# Side-chain choices for a nanobody against a sulfurase domain protein

A phenylalanine on a surface loop, flanked by charged and hydrophobic neighbours, marks the site considered here. It belongs to the target, a molybdopterin cofactor sulfurase domain containing protein from Gammaproteobacteria, and the binder is a 119-residue nanobody.

Target sequence: MSRFLSNIQAGRLEWIGLRPERQAPMRVVEQALAIADRGLQGDRRAVGSKGAARQITIISDEFIQSIAENLGREFISPDLLRRNLVVSGLKLNALHYQYIQIGDAVFQLTATCHPCSRMDSTLGEGGLAAMLGYGGMCANIIESGKIQCGDTVLYLPPGTYQDRQMILC

Starting nanobody: QVQLQESGGGLVQAGGSLRLSCAASGYTFSAYPTGWYRQAPGKEREFVAAISLGGVAVYADSVKGRFTISRDNAKNTVYLQMNSLKPEDTAVYYCAAGLISDWYQPTYWGQGTQVTVSS

The predicted pose of the binder on its target:
């Protein structure tokens, strides 16, 4: 398992969106505070109880291009997909239960993030079908910190992250 | 306000090269994809190339291998390098950006720059 994850290049944080209210338009920001066990400050999920499931949602830029291709479109605006983060250069779905660092924050990828049935109304006919398998990953925030568009997205192999945690203690 | 300003068009002989630039202002350029479209006289506007947030490029079949799209987020600029130009590439070239969630078409367009390829 770890051999298949070796040589993973660092990614880049391309886009941050907040969901201030249910079904409200996303608010695009250049930086945000990730709050451990909660979510991004200013996102509706960050106001809830600690330890809520699906604290943050992450999709790759490469997946967005695949969704566009499946719909026969040249591109899709990221705010239509209602994911918090867009990253590039990293195969997120290969990192199930693994840790990544973005800026000062650490995330654990926990589950495939399936598209909502409302994607047909948001993306037009066939939107849900086009997004199947391309919905990105849900994640929990393990360490709080500031994240910013342009930040490097680093995969933290199990030994590397665990060693870092022991040093801090 | 949102502005997209194209430059770099002109007259060039077949087989030649041109580099188009599109300078963007009035919005967070790096947060949205950007593309190039073109319209020849008497024809519908057609897709040429687009580039994603992470630098993934998509091209129309007619330009694949000859044109290269790129972006420089520090300069809020997207480029179209056009090599091996043909007379059928003659058109007004438009820069376009989709800042609002209208997946059917780009929301903002530049004024266009003329490219003329002589035989």
């Amino acid at each position: 398992m770890s051999r298949f994850l070796s040589n993973i290049q660092a990614g880049r944080l391309e886009w941050i969106g907040l969901r201030p209210e249910r079904q409200a338009p996303m608010r695009v920001v250049e930086q945000a505070l990730a709050i451990a066990d909660r979510g991004l400050q200013g996102d509706r999920r960050a106001v809830g109880s600690k330890g809520a499931a699906r604290q943050i949602t992450i999709i790759s830029d490469e997946f967005i291009q695949s969704i566009a291709e499946n719909l026969g479109r040249e591109f899709i605006s990221p705010d239509l997909l209602r994911r918090n983060l867009v990253v590039s250069g990293l195969k997120l779905n290969a990192l199930h239960y693994q840790y990544i660092q973005i800026g000062d924050a650490v995330f654990q990828l926990t589950a495939t993030c399936h598209p909502c049935s409302r994607m047909d109304s948001t993306l037009g006919e066939g939107g849900l079908a086009a997004m199947l398998g391309y919905g990105g990953m849900c994640a929990n925030i393990i360490e709080s910190g500031k994240i910013q568009c342009g930040d490097t997205v680093l995969y933290l192999p199990p030994g590397t992250y665990q060693d870092r945690q022991m040093i801090l203690c | 306000q949102v502005q997209l300003q194209e430059s770099g068009g002109g007259l060039v002989q077949a087989g030649g090269s041109l580099r188009l630039s599109c300078a963007a202002s009035g919005y967070t350029f790096s947060a949205y994809p950007t593309g190039w479209y073109r319209q020849a006289p008497g024809k519908e506007r057609e897709f040429v190339a687009a580039i994603s947030l992470g630098g993934v490029a998509v091209y129309a079949d007619s330009v694949k291998g000859r044109f290269t799209i790129s972006r420089d987020n520090a300069k809020n600029t997207v480029y179209l390098q056009m090599n091996s130009l043909k007379p059928e590439d003659t058109a007004v070239y438009y820069c376009a950006a989709g800042l609002i969630s209208d997946w059917y078409q780009p929301t903002y367009w530049g004024q266009g720059t003329q490219v003329t390829v002589s035989s």

All structures and binding effects described here are computed, and none is measured experimentally. Numbering runs sequentially along each chain, without an antibody scheme. Each variant is compared with the parent sequence, meaning the best design up to that point. CDR1, CDR2 and CDR3 are the nanobody's binding loops.

## 1. Y to F at position 32

What happens when binder Y32, a CDR1 residue that only grazes target V28, S77 and D79, becomes phenylalanine? Predicted binding is far weaker, and the parent sequence stays. The variant cannot be placed reliably on the target. The lost hydroxyl may matter, although such faint contacts do not show why.

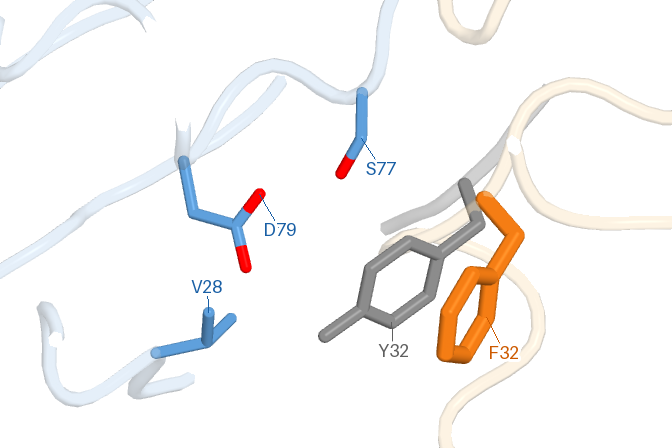
Y to F at position 32, laid onto the earlier pose, with the old side chain gray, the new one orange and target V28, S77 and D79 blue. Only one of the repeated predictions is pictured each time, with dashes for its possible hydrogen bonds; only those that persist from model to model count as bonds in the text.

## 2. P to V at position 33

Binder P33 in CDR1 rests against the loop phenylalanine, target F75. How does valine fare there? The substitution is predicted to be strongly deleterious and is dropped. No dependable binding arrangement emerges. Proline's ring restrains the backbone, so it may both shape CDR1 and provide a surface for F75.

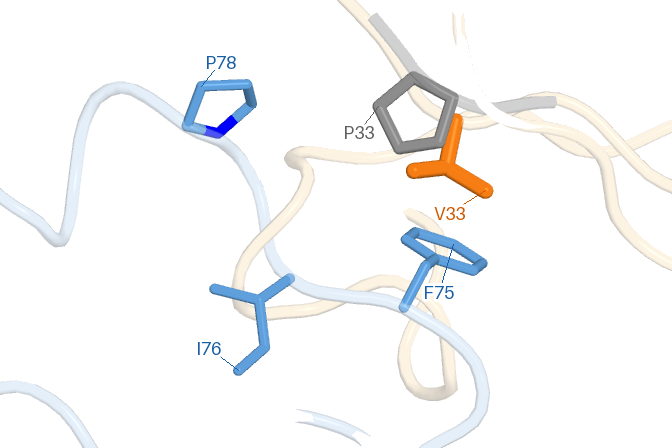
P to V at position 33, laid onto the earlier pose, with target F75, I76 and P78.

## 3. I to G at position 100

What follows when binder I100 in CDR3, which brushes target S77, becomes glycine? This variant is predicted to bind better and becomes the parent sequence. G100 lightly contacts target S77, D79 and L80. Removing a bulky, branched side chain plausibly lets the backbone settle more comfortably against the target.

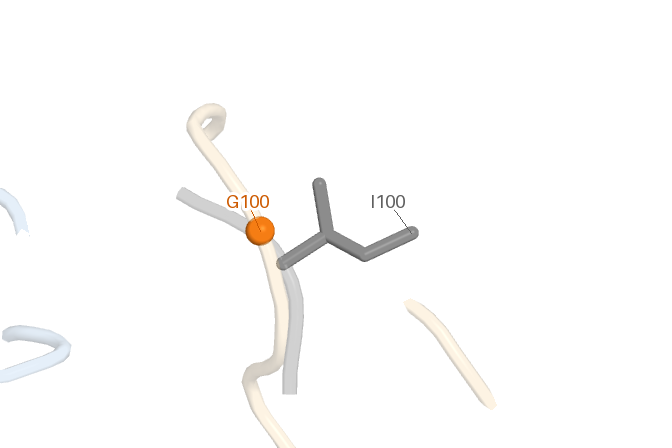
I to G at position 100, with no target residue close enough to be drawn.

## 4. Y to R at position 104

Binder Y104 in CDR3 now has only marginal contact with target R73 and G124. What does arginine do in its place? Predicted binding is stronger, and the substitution is carried forward. R104 makes no consistent contact with the target, so direct interactions do not explain the gain. Arginine may simply suit an exposed position better.

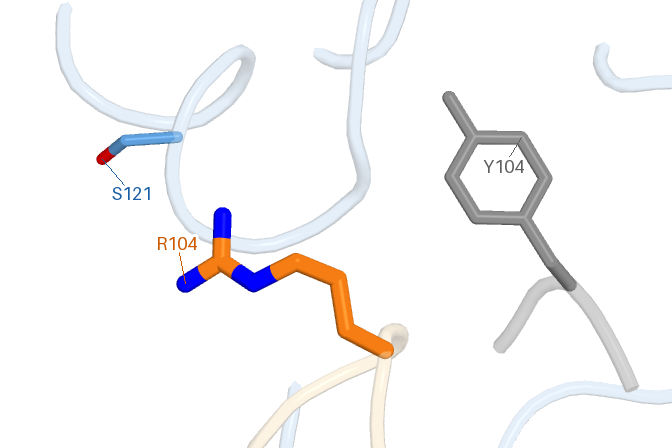
Y to R at position 104, with the old binder laid onto the new pose and target S121 drawn.

## 5. A to Y at position 31

Binder A31 in CDR1 hydrogen-bonds through its backbone to target W15. What if it becomes tyrosine? The variant is predicted to bind far worse and is set aside. Its position on the target is uncertain. A backbone hydrogen bond requires a close approach, which a large ring could obstruct.

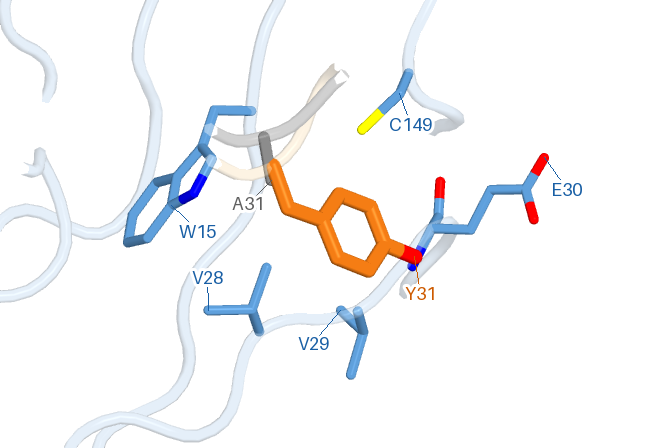
A to Y at position 31, with target W15, V28, V29, E30 and C149.

## 6. S to Y at position 101

How does tyrosine compare with binder S101, a CDR3 residue that skims target L80? It is predicted to be deleterious, so serine stays. Y101 reaches target P25 and packs against it. Accommodating the ring may cost more than this new contact returns.

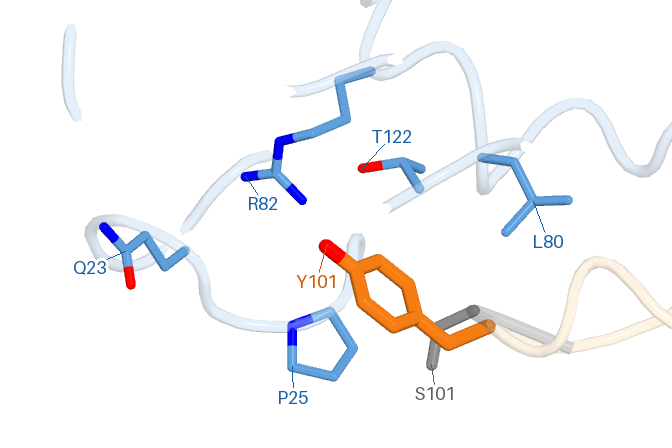
S to Y at position 101, with target Q23, P25, L80, R82 and T122.

## 7. V to I at position 56

Binder V56 in CDR2 lies against target Q65. What comes of changing it to isoleucine? The substitution is predicted to be beneficial and joins G100 and R104 in the parent sequence. I56 keeps the Q65 contact and extends to target D61 and E62. These helical residues have polar tips but carbon-rich stems, which the longer hydrophobic side chain probably covers more fully.

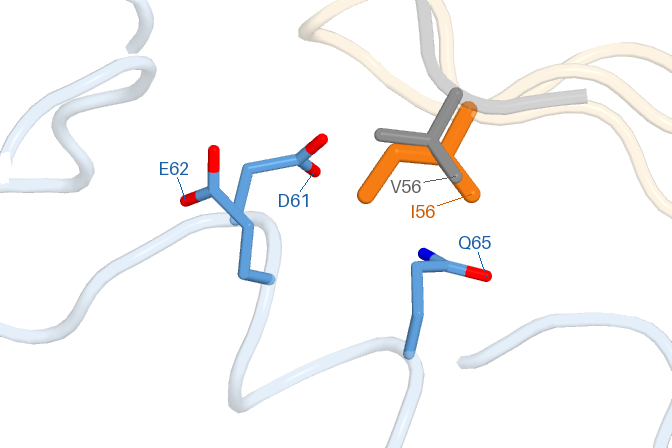
V to I at position 56, with target D61, E62 and Q65.

## 8. G to D at position 98

What is the effect of aspartate in place of binder G98, a CDR3 residue in faint contact with target F75 and S77? It is predicted to be neutral, and the parent sequence is retained. D98 packs against F75, while binder W103 gains a backbone-to-backbone hydrogen bond with target T122 and loses its packing on target R73. These changes may roughly cancel.

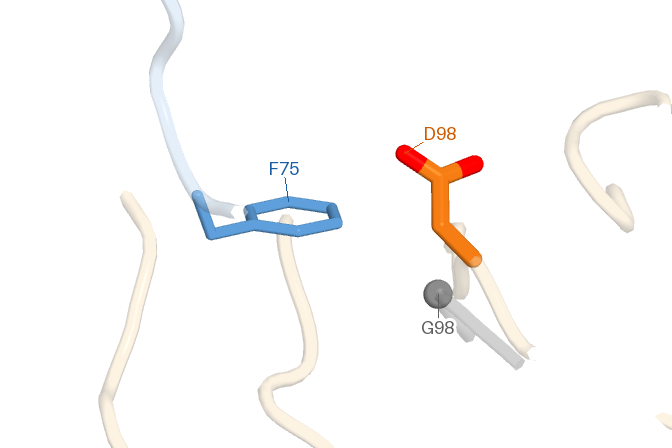
G to D at position 98, with target F75.

## 9. W to E at position 103

Binder W103 in CDR3 spreads across target R73, T122, L123 and G124. How does glutamate perform there? Predicted binding is about the same, and tryptophan stays. E103 contacts L123, forms a backbone hydrogen bond to R73 and hydrogen-bonds to the backbone of G124. Polar interactions appear to make up for the lost aromatic surface.

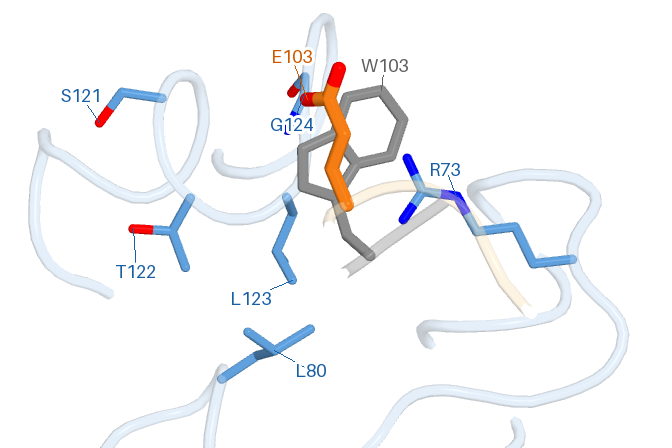
W to E at position 103, with target residues including R73, T122, L123 and G124.

## 10. Y to F at position 32

Binder Y32 still grazes target V28, S77 and D79. What does phenylalanine do now that the parent sequence carries I56, G100 and R104? Predicted binding is again far weaker, and tyrosine is kept. This time the variant can be placed, and F32 makes the same light contacts. They do not explain the loss, but both backgrounds point to a role for the hydroxyl.

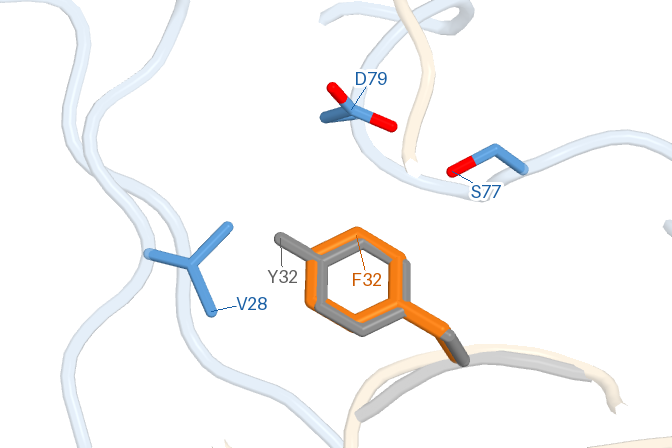
Y to F at position 32, with target V28, S77 and D79.

## 11. A to L at position 50

Binder A50 in CDR2 sits against target F75. What happens with leucine? The variant is predicted to bind worse and is not kept. L50 contacts target E74 as well as F75, but the backbone hydrogen bond that binder G100 makes to target S77 in the parent sequence disappears. The added bulk may shift how the nanobody sits on this target loop.

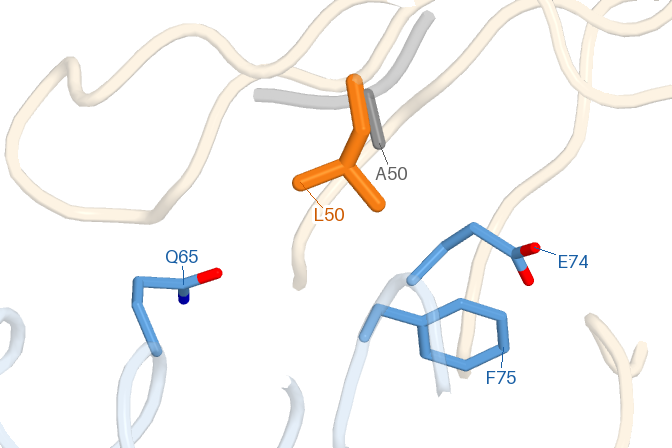
A to L at position 50, with target Q65, E74 and F75.

## 12. Y to H at position 32

What if histidine takes over from binder Y32, with its glancing contacts to target V28, S77 and D79? This substitution is predicted to be strongly deleterious and is discarded. H32 retains only a faint contact with S77, and binder G100 loses its backbone hydrogen bond to that residue. Since neither phenylalanine nor a smaller polar ring serves, tyrosine's reach and hydroxyl together may help organize the binding loops.

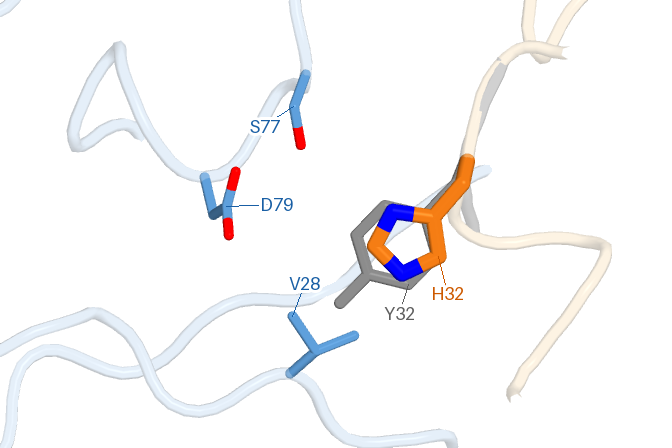
Y to H at position 32, with target V28, S77 and D79.

## 13. L to W at position 53

Binder L53 in CDR2 nestles among target E14, W15, P78 and V86. How does tryptophan compare? Predicted binding is much weaker, so leucine remains. The variant has no trustworthy placement on the target. This largely hydrophobic patch probably has room for leucine but not for a rigid double ring.

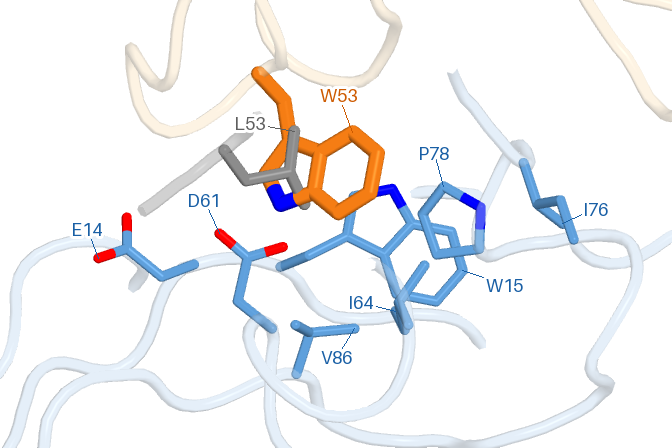
L to W at position 53, with target residues including E14, W15, P78 and V86.

## 14. A to H at position 50

What results when binder A50, which meets target F75, becomes histidine? The variant is predicted to bind worse, leaving the parent sequence unchanged. H50 still packs against F75, so the contacts offer no clear cause. Histidine and leucine differ in polarity but are both larger than alanine, which suggests that space is limited.

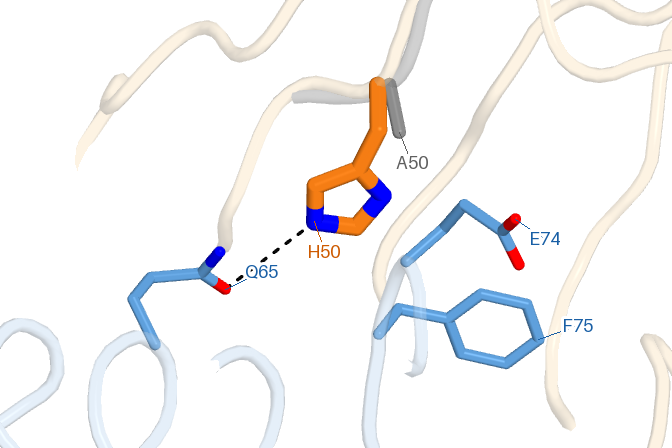
A to H at position 50, with target Q65, E74 and F75.

## 15. I to N at position 56

Binder I56 covers target D61, E62 and Q65. What does asparagine do on this surface? It is predicted to be deleterious, and isoleucine stays. N56 packs against Q65 and hydrogen-bonds to it, and binder L53 gains a backbone hydrogen bond to D61, but position 56 no longer packs on D61 or E62. As the comparison with valine also suggests, broad coverage seems to matter here. New hydrogen bonds may add little when they merely replace bonds to water.

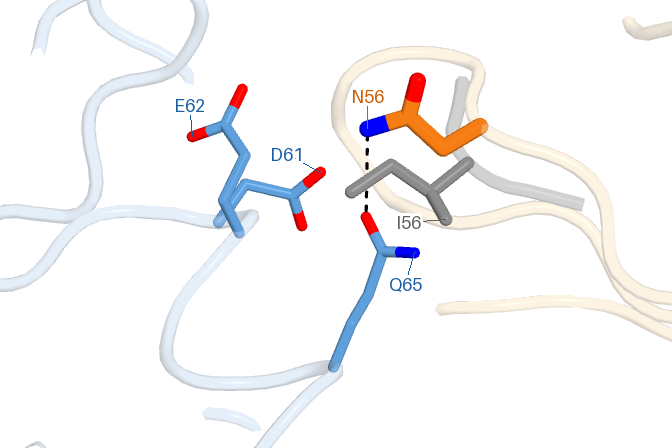
I to N at position 56, with target D61, E62 and Q65.

## The resulting design and what the target favors

The best design overall is variant 7, which combines I to G at position 100, Y to R at position 104 and V to I at position 56. It is predicted to bind far better than the starting nanobody, and its interface is modelled with confidence.

Final nanobody: QVQLQESGGGLVQAGGSLRLSCAASGYTFSAYPTGWYRQAPGKEREFVAAISLGGIAVYADSVKGRFTISRDNAKNTVYLQMNSLKPEDTAVYYCAAGLGSDWRQPTYWGQGTQVTVSS

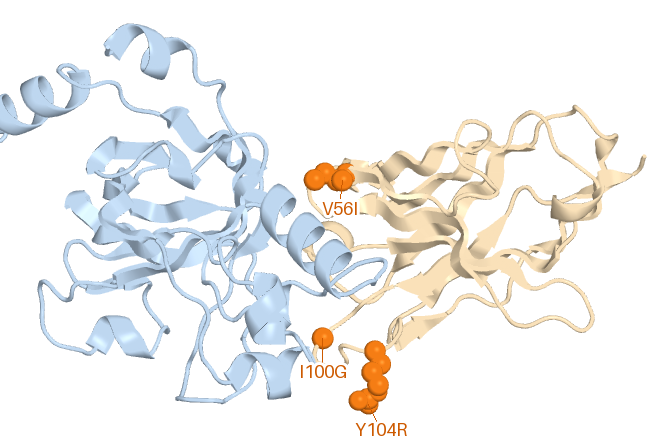
The whole final complex, with the target pale blue, the binder pale orange and the side chains that differ from the start as orange spheres.

In CDR2, the predictions favor medium-sized aliphatic side chains: leucine at binder position 53 for the patch around target W15 and P78, and isoleucine at 56 across target D61, E62 and Q65. Binder S52 and the G54 backbone hydrogen-bond to target D61, and framework F47 meets target E74, though these positions are not varied.

Around target F75 and W15, the predictions favor compact binder residues, namely P33, A50 and A31. They also strongly favor tyrosine at binder position 32, despite its sparse contacts.

In CDR3, they favor glycine at 100, whose backbone bonds to target S77, and arginine over tyrosine at 104. Position 98 accepts glycine or aspartate, and position 103 can meet target R73 and L123 with either tryptophan or glutamate.

The changes to avoid, according to the predictions, are bulky replacements at binder positions 31, 50, 53 and 101, phenylalanine or histidine at 32, valine at 33, and asparagine in place of the hydrophobic side chain at 56.